How does a small helical protein grip a surface where bulky aromatic rings sit beside glycine backbone and positively charged side chains? It has to cover the greasy parts without stranding polar groups away from water. That is the problem posed to a 79-residue minibinder by this site on an MmcQ/YjbR family DNA-binding protein from Caulobacteraceae. Nothing here is measured: every structure and outcome is a computational prediction.

Target sequence: MPTPHQQVEAELTADALSLPETDLAPGWTDTRYLRVRGKGFAVFGATGEAHDALTLTFKLPISYEMVQDLPFVRQGSPWYRRNRWAIAHFGPDDDILAERDTLRGWLRQSYVAMAPQALIKLLPESGG

Starting binder: MSKRQEVINKYLPILKEQVKKSPSAQKIVEEAKNDKDAKEMFQYFIARLLPHEDVDILGDEGLDIIHQELLKVVEEIQQ

Backbone model:
Amino acid sequence: MPTPHQQVEAELTADALSLPETDLAPGWTDTRYLRVRGKGFAVFGATGEAHDALTLTFKLPISYEMVQDLPFVRQGSPWYRRNRWAIAHFGPDDDILAERDTLRGWLRQSYVAMAPQALIKLLPESGG
Amino acid sequence: MSKRQEVINKYLPILKEQVKKSPSAQKIVEEAKNDKDAKEMFQYFIARLLPHEDVDILGDEGLDIIHQELLKVVEEIQQ
Repeated sequence: MPTPHQQVEAELTADALSLPETDLAPGWTDTRYLRVRGKGFAVFGATGEAHDALTLTFKLPISYEMVQDLPFVRQGSPWYRRNRWAIAHFGPDDDILAERDTLRGWLRQSYVAMAPQALIKLLPESGG
Repeated sequence: MSKRQEVINKYLPILKEQVKKSPSAQKIVEEAKNDKDAKEMFQYFIARLLPHEDVDILGDEGLDIIHQELLKVVEEIQQ
């Protein structure tokens, strides 16, 4: 049976692949790398990560500073702050299922940050 | 020797071995050659692999030196 972490990764990956012109590629060692027209917008996993844990990173140009107060967001190097790449980590005791809506929102923000404007225009209105 | 060069010397051999063994790392290094968004993703992966303090010491200049050296490895493999 999949862990909650594996379940949420699968759901986010399916959501990402439903967006225009995305693909999934292997990242540098043991990671899953989501791209829009070759431009990365999310990376899931970490080297040697257990299946009851999950690291998720997203480019959040709008909400990066606000999300740093969340208990599952790790502090990165100054490089991460400059480039607005947020690092979320859910260990075995963390309730990743409770954060589905938050993570889906971050996935969309990251896609919009990296996608060409023409593709962004194809998305449903963000009012809902 | 500068602090930046000390960090480069420490990690570059390890990174070279990873690139030799990993087609995905090779592609990331190669794509970073001419595309700023791809270079950002290369830098993301380096920043993830190395301790935060060392990434800060490297800065953009050190990350570029590392990229140039890893690109040599990719180009040798493709020969």

Each mutant is made from the baseline, the best design so far, and compared with it. Changes are always in the binder.

What does asparagine do in place of Ser24? This helix 2 serine rests against the target's Pro26 and hydrogen-bonds to its Gly27 backbone.

Prediction: The change is predicted to destabilize the complex. Asparagine keeps the proline contact but loses the hydrogen bond, probably because its polar group sits farther out.

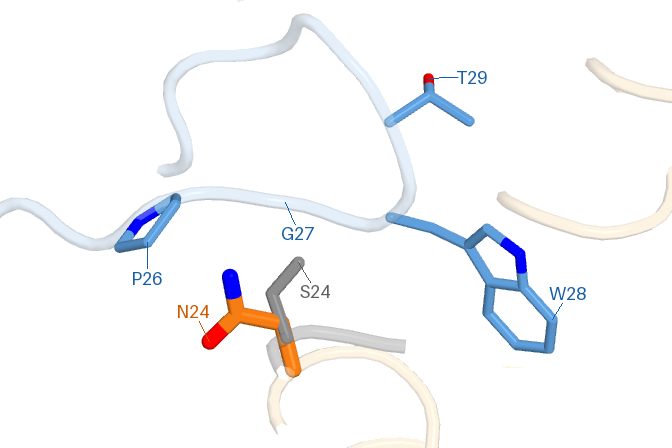
Asparagine (orange) in place of Ser24 (gray), with target residues Pro26, Gly27, Trp28 and Thr29 in blue. Here and below, any dashes link polar atoms that lie close in one sampled model; a bond that most other predictions lack is treated as absent in the text.

What about leucine in place of Gln18, which hydrogen-bonds from helix 1 to the target's Trp28?

Prediction: Predicted affinity falls. Leucine only grazes the tryptophan, and the binder's Val29 loses contact with it too. The missing hydrogen bond is a likely cause.

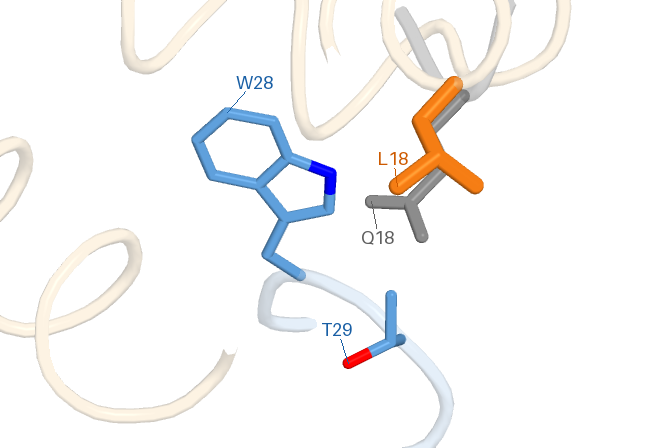
Leucine in place of Gln18, near target Trp28 and Thr29.

What happens with glutamate in place of Lys27, phenylalanine in place of Val29 and tryptophan in place of Asp60? In helix 2, the lysine lies near the target's like-charged Arg35 and the valine touches its Trp28. The aspartate, in helix 5, forms a salt bridge with target Arg82.

Prediction: Predicted binding is sharply reduced. The binder can no longer be placed reliably, and no single change can be blamed.

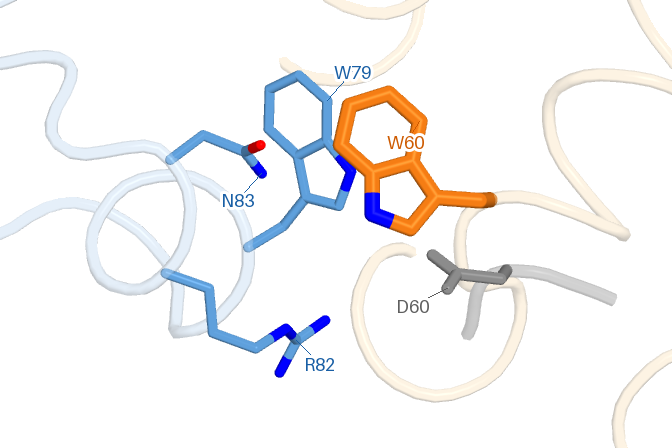
Tryptophan in place of Asp60, with target Trp79, Arg82 and Asn83.

How does tyrosine fare in place of Asp37? This helix 3 aspartate touches the target's Lys39 and Met114, pairing with the lysine's charge.

Prediction: Predicted affinity rises, and this mutant becomes the baseline. Tyrosine touches both residues, although the salt bridge goes, as does a hydrogen bond from binder Arg48 to the target's Gly45 backbone. A ring may suit methionine and lysine's hydrocarbon stem better than a charge does.

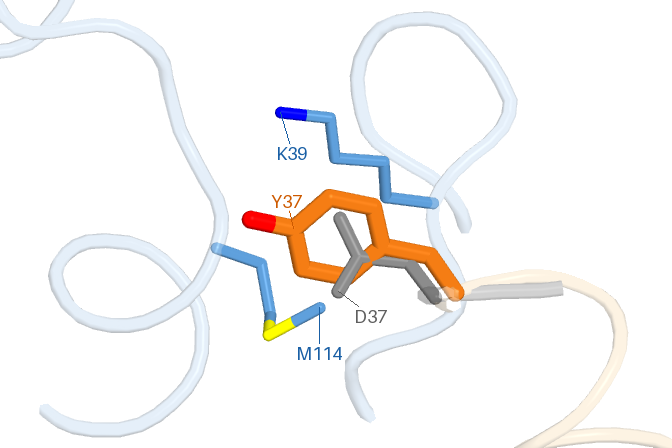
Tyrosine in place of Asp37, beside target Lys39 and Met114.

What if glutamate stands in place of Ser24, the residue touching target Pro26 and bonded to the Gly27 backbone?

Prediction: The modelled complex is less stable. The proline contact survives and binder Arg48 regains its backbone bond, but the bond to Gly27 is lost. As with asparagine, the side chain seems too long.

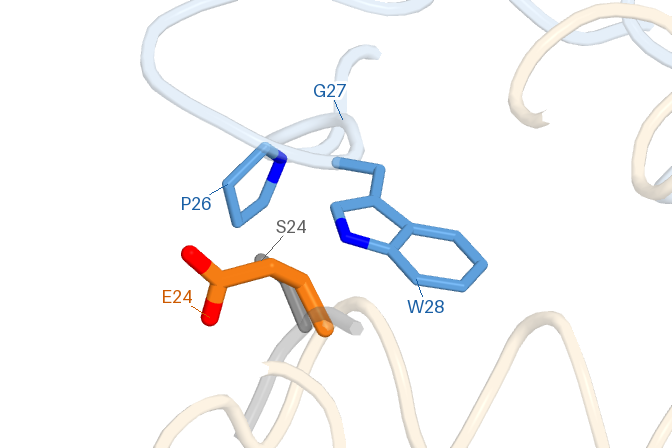
Glutamate in place of Ser24, with target Pro26, Gly27 and Trp28.

What comes of methionine in place of Phe45, a helix 3 ring lying against the target's Gly27, Trp28, Tyr33 and Val43?

Prediction: Predicted affinity falls steeply, and no dependable binding arrangement emerges. Methionine is hydrophobic too, but a flexible chain presumably cannot fill this aromatic pocket as a broad ring does.

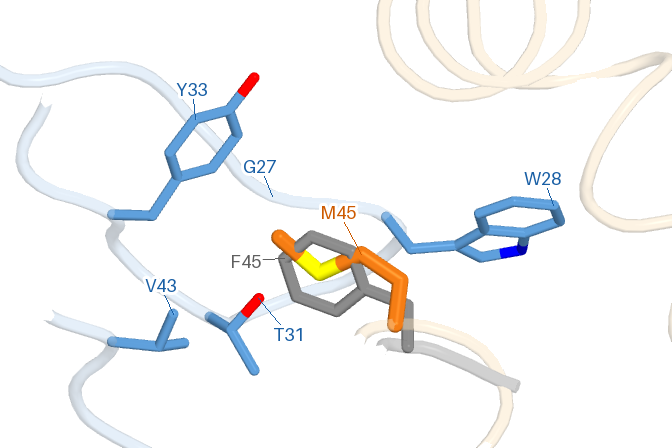
Methionine in place of Phe45, among target Gly27, Trp28, Tyr33 and Val43.

And phenylalanine in place of Gln43? This helix 3 glutamine leans on the target's Trp79 and hydrogen-bonds to it.

Prediction: Predicted binding is reduced. The ring still meets the tryptophan, but that contact apparently does not repay the lost hydrogen bond.

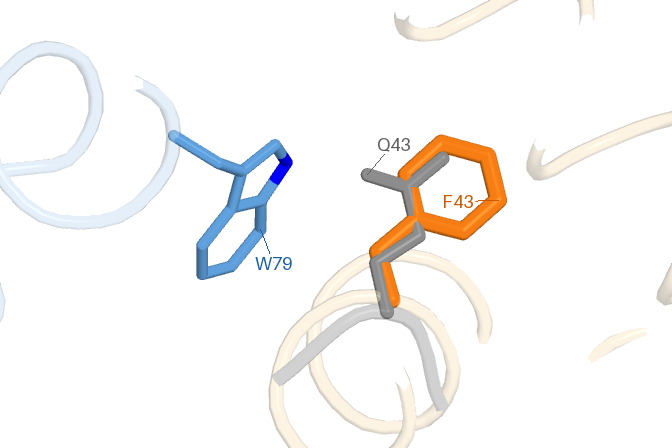
Phenylalanine in place of Gln43, next to target Trp79.

How does the complex respond to tyrosine in place of Met41, which reaches from helix 3 to the target's Tyr33, Gly40 and Trp85?

Prediction: The change is predicted to destabilize it greatly. Tyrosine keeps those neighbors and adds target Val43, while binder Ile28 shifts from the target's Gly27 toward its Tyr33 and binder Val55 leaves target Ser77. The rigid ring may nudge the binder out of position.

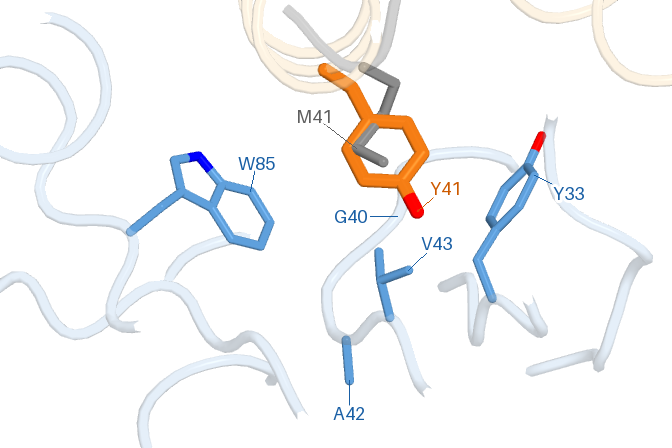
Tyrosine in place of Met41, with target Tyr33, Gly40, Val43 and Trp85.

What does valine do in place of Tyr44? This helix 3 tyrosine contacts the target's Val43, Thr57, Trp79, Tyr80 and Trp85, and hydrogen-bonds to the threonine.

Prediction: Predicted binding is improved, so Val44 joins Tyr37 in the baseline. Valine touches only Trp85, but binder Arg48 now reaches target Val43 and bonds to the Gly45 backbone, and binder Gln18 meets target Thr29. Removing bulk may let other residues settle closer.

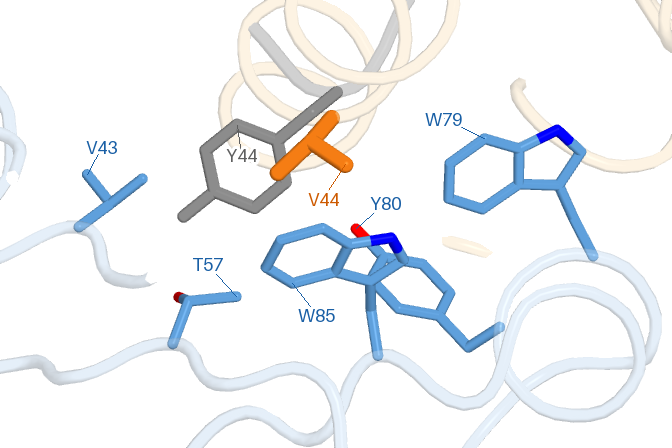
Valine in place of Tyr44, with target Val43, Thr57, Trp79, Tyr80 and Trp85.

What about phenylalanine in place of Gln18, which now touches target Thr29 besides bonding to Trp28?

Prediction: There is a large fall in predicted affinity. Phenylalanine contacts both residues but, like leucine, cannot make the hydrogen bond, suggesting that this position needs a polar group.

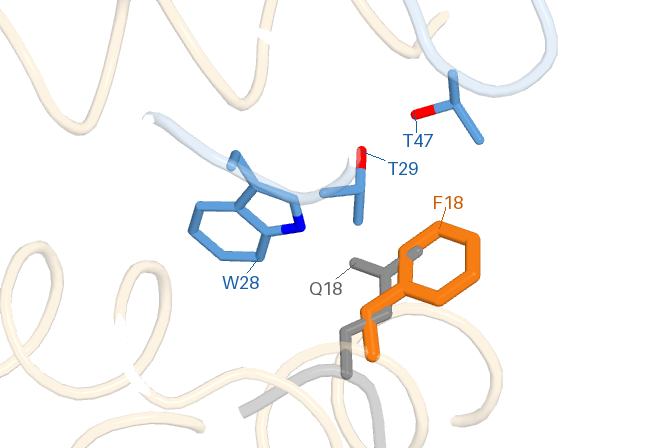
Phenylalanine in place of Gln18, near target Trp28, Thr29 and Thr47.

What follows from serine in place of Ile28, aspartate in place of Glu40 and glycine in place of Ala47? The helix 2 isoleucine covers target Gly27 and Trp28. In helix 3, the glutamate pairs with target Lys59 and hydrogen-bonds to Trp85, while the alanine touches target Trp79 and Tyr80, its backbone bonding to the latter.

Prediction: Together they are predicted to destabilize the complex severely, leaving the binder's placement uncertain. Lost hydrophobic surface and a helix loosened by glycine are plausible causes, but the effects cannot be separated.

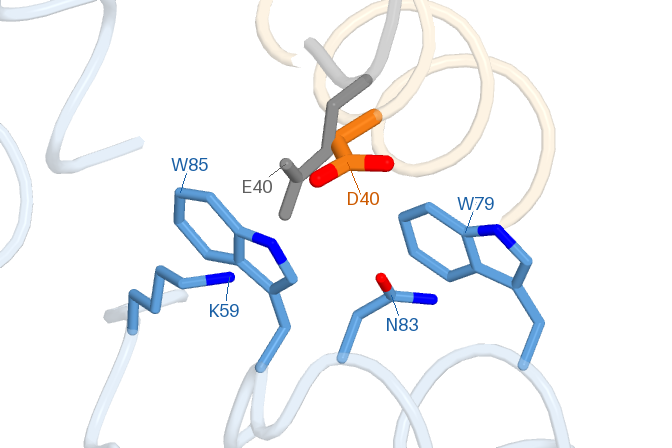
Aspartate in place of Glu40, with target Lys59, Trp79, Asn83 and Trp85.

How does a mutant fare with leucine in place of Met41 and prolines in place of Leu49 and Leu63? In this baseline the methionine touches target Tyr33 and Gly40, Leu49 in helix 3 meets target Trp28, and Leu63 in helix 5 meets target Trp79.

Prediction: Predicted binding is much reduced. The new leucine retains only Tyr33, and neither proline keeps a lasting hold on the target. Prolines disrupt helical hydrogen bonding, which makes them suspects, though the leucine may contribute.

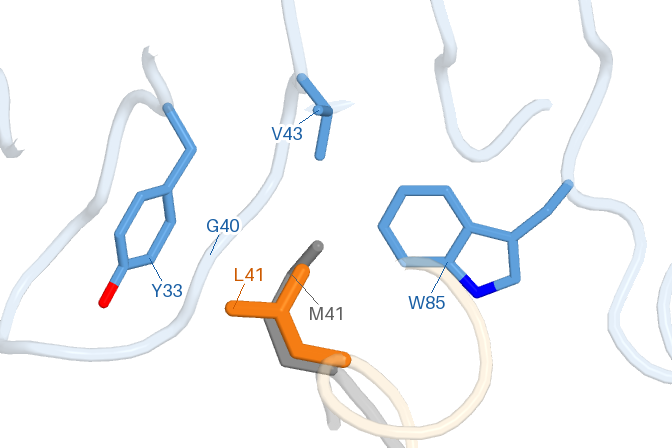
Leucine in place of Met41, with target Tyr33, Gly40, Val43 and Trp85.

What if tyrosine sits in place of Ile46, another helix 3 residue against the target's Trp28?

Prediction: Computed affinity drops. Tyrosine finds no consistent partner, and the binder's Gln18, Leu63 and Leu70 lose touch with target Thr29, Trp79 and Trp28, respectively. The ring is probably too big for the space.

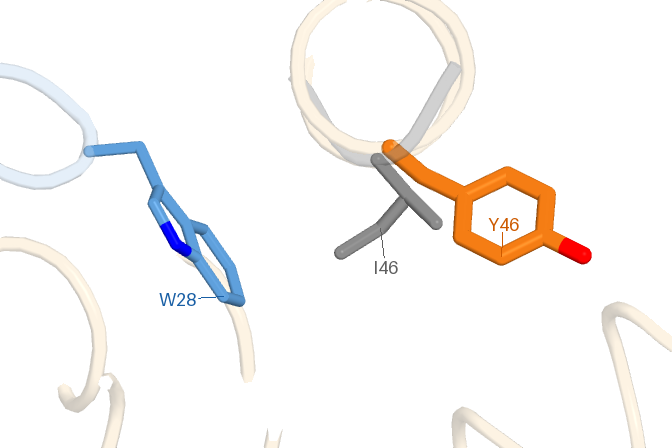
Tyrosine in place of Ile46, shown with target Trp28.

What is the effect of tryptophan in place of Glu40, with its salt bridge to target Lys59 and hydrogen bond to Trp85?

Prediction: Predicted binding is essentially unchanged, and the baseline stays. Tryptophan lies against the target's Lys59 and Met114 and hydrogen-bonds to its Asn83, perhaps an even trade.

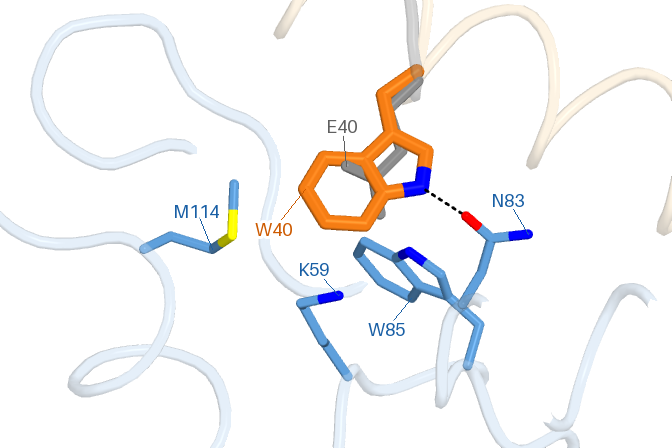
Tryptophan in place of Glu40, with target Lys59, Asn83, Trp85 and Met114.

And leucine in place of Glu40, that same partner of target Lys59 and Trp85?

Prediction: Predicted affinity holds about level, so glutamate remains. Leucine merely brushes target Trp79 and Asn83, suggesting that the glutamate's polar bonds bring little net benefit.

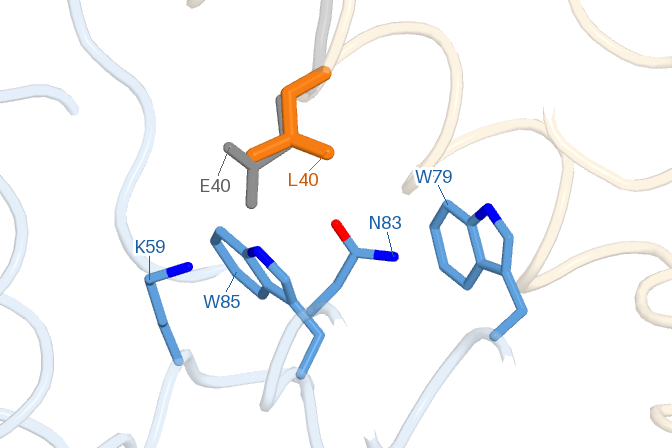
Leucine in place of Glu40, with target Lys59, Trp79, Asn83 and Trp85.

What happens with arginine in place of Glu40, valine in place of Ala47 and aspartate in place of His52? The glutamate engages target Lys59 and Trp85, and the alanine target Trp79 and Tyr80. The histidine, in helix 4, touches the target's Ser77 and bonds to its Gln75 backbone.

Prediction: The combination is predicted to stabilize the complex and becomes the baseline. Arginine lies along target Trp79 and Asn83, hydrogen-bonding to the latter. Valine keeps alanine's contacts, and aspartate touches target Gly76 and Ser77, bonding to the serine's backbone. Fuller packing or the new bonds could be responsible, but no change can be credited alone.

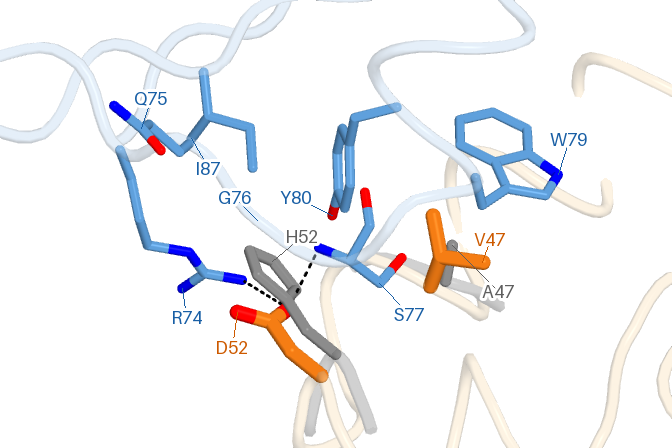
Aspartate in place of His52 and valine in place of Ala47, with target Gln75, Gly76, Ser77, Trp79 and Tyr80.

That mutant is the best design overall, carrying Tyr37, Arg40, Val44, Val47 and Asp52. Its predicted binding is far better than the starting binder's, and its interface is modelled with confidence.

Final binder: MSKRQEVINKYLPILKEQVKKSPSAQKIVEEAKNDKYAKRMFQVFIVRLLPDEDVDILGDEGLDIIHQELLKVVEEIQQ

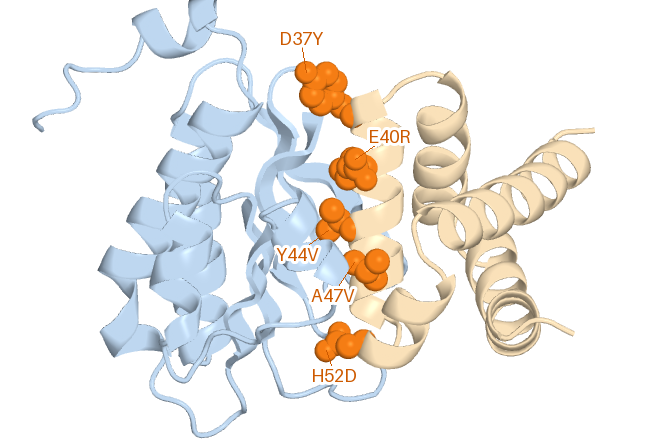
The final complex, with the target pale blue, the binder pale orange and side chains that differ from the start as orange spheres.

So what does this target want? The predictions favor a close-fitting hydrophobic cradle for its Trp28, including the binder's Ile28, Val29, Phe42, Phe45, Ile46 and Leu49, with Met41 against target Tyr33. Single changes support phenylalanine over methionine at binder position 45, and the original aliphatic side chains over tyrosine at 41 and 46. They also favor well-placed hydrogen bonds from binder Gln18, Ser24 and Gln43 to the target's Trp28, Gly27 backbone and Trp79, respectively.

Elsewhere on the binder, the predictions prefer tyrosine at 37 and a compact valine at 44. Position 40 tolerates varied chemistry, and Arg40, Val47 and Asp52 are favored as a set. The starting salt bridges to target Lys39 and Lys59 appear dispensable. The predictions argue against swapping the hydrogen-bonding glutamines for greasy residues, lengthening Ser24 and crowding the cradle. Less certainly, since those changes come only in combinations, they also disfavor proline or glycine within the contacting helices.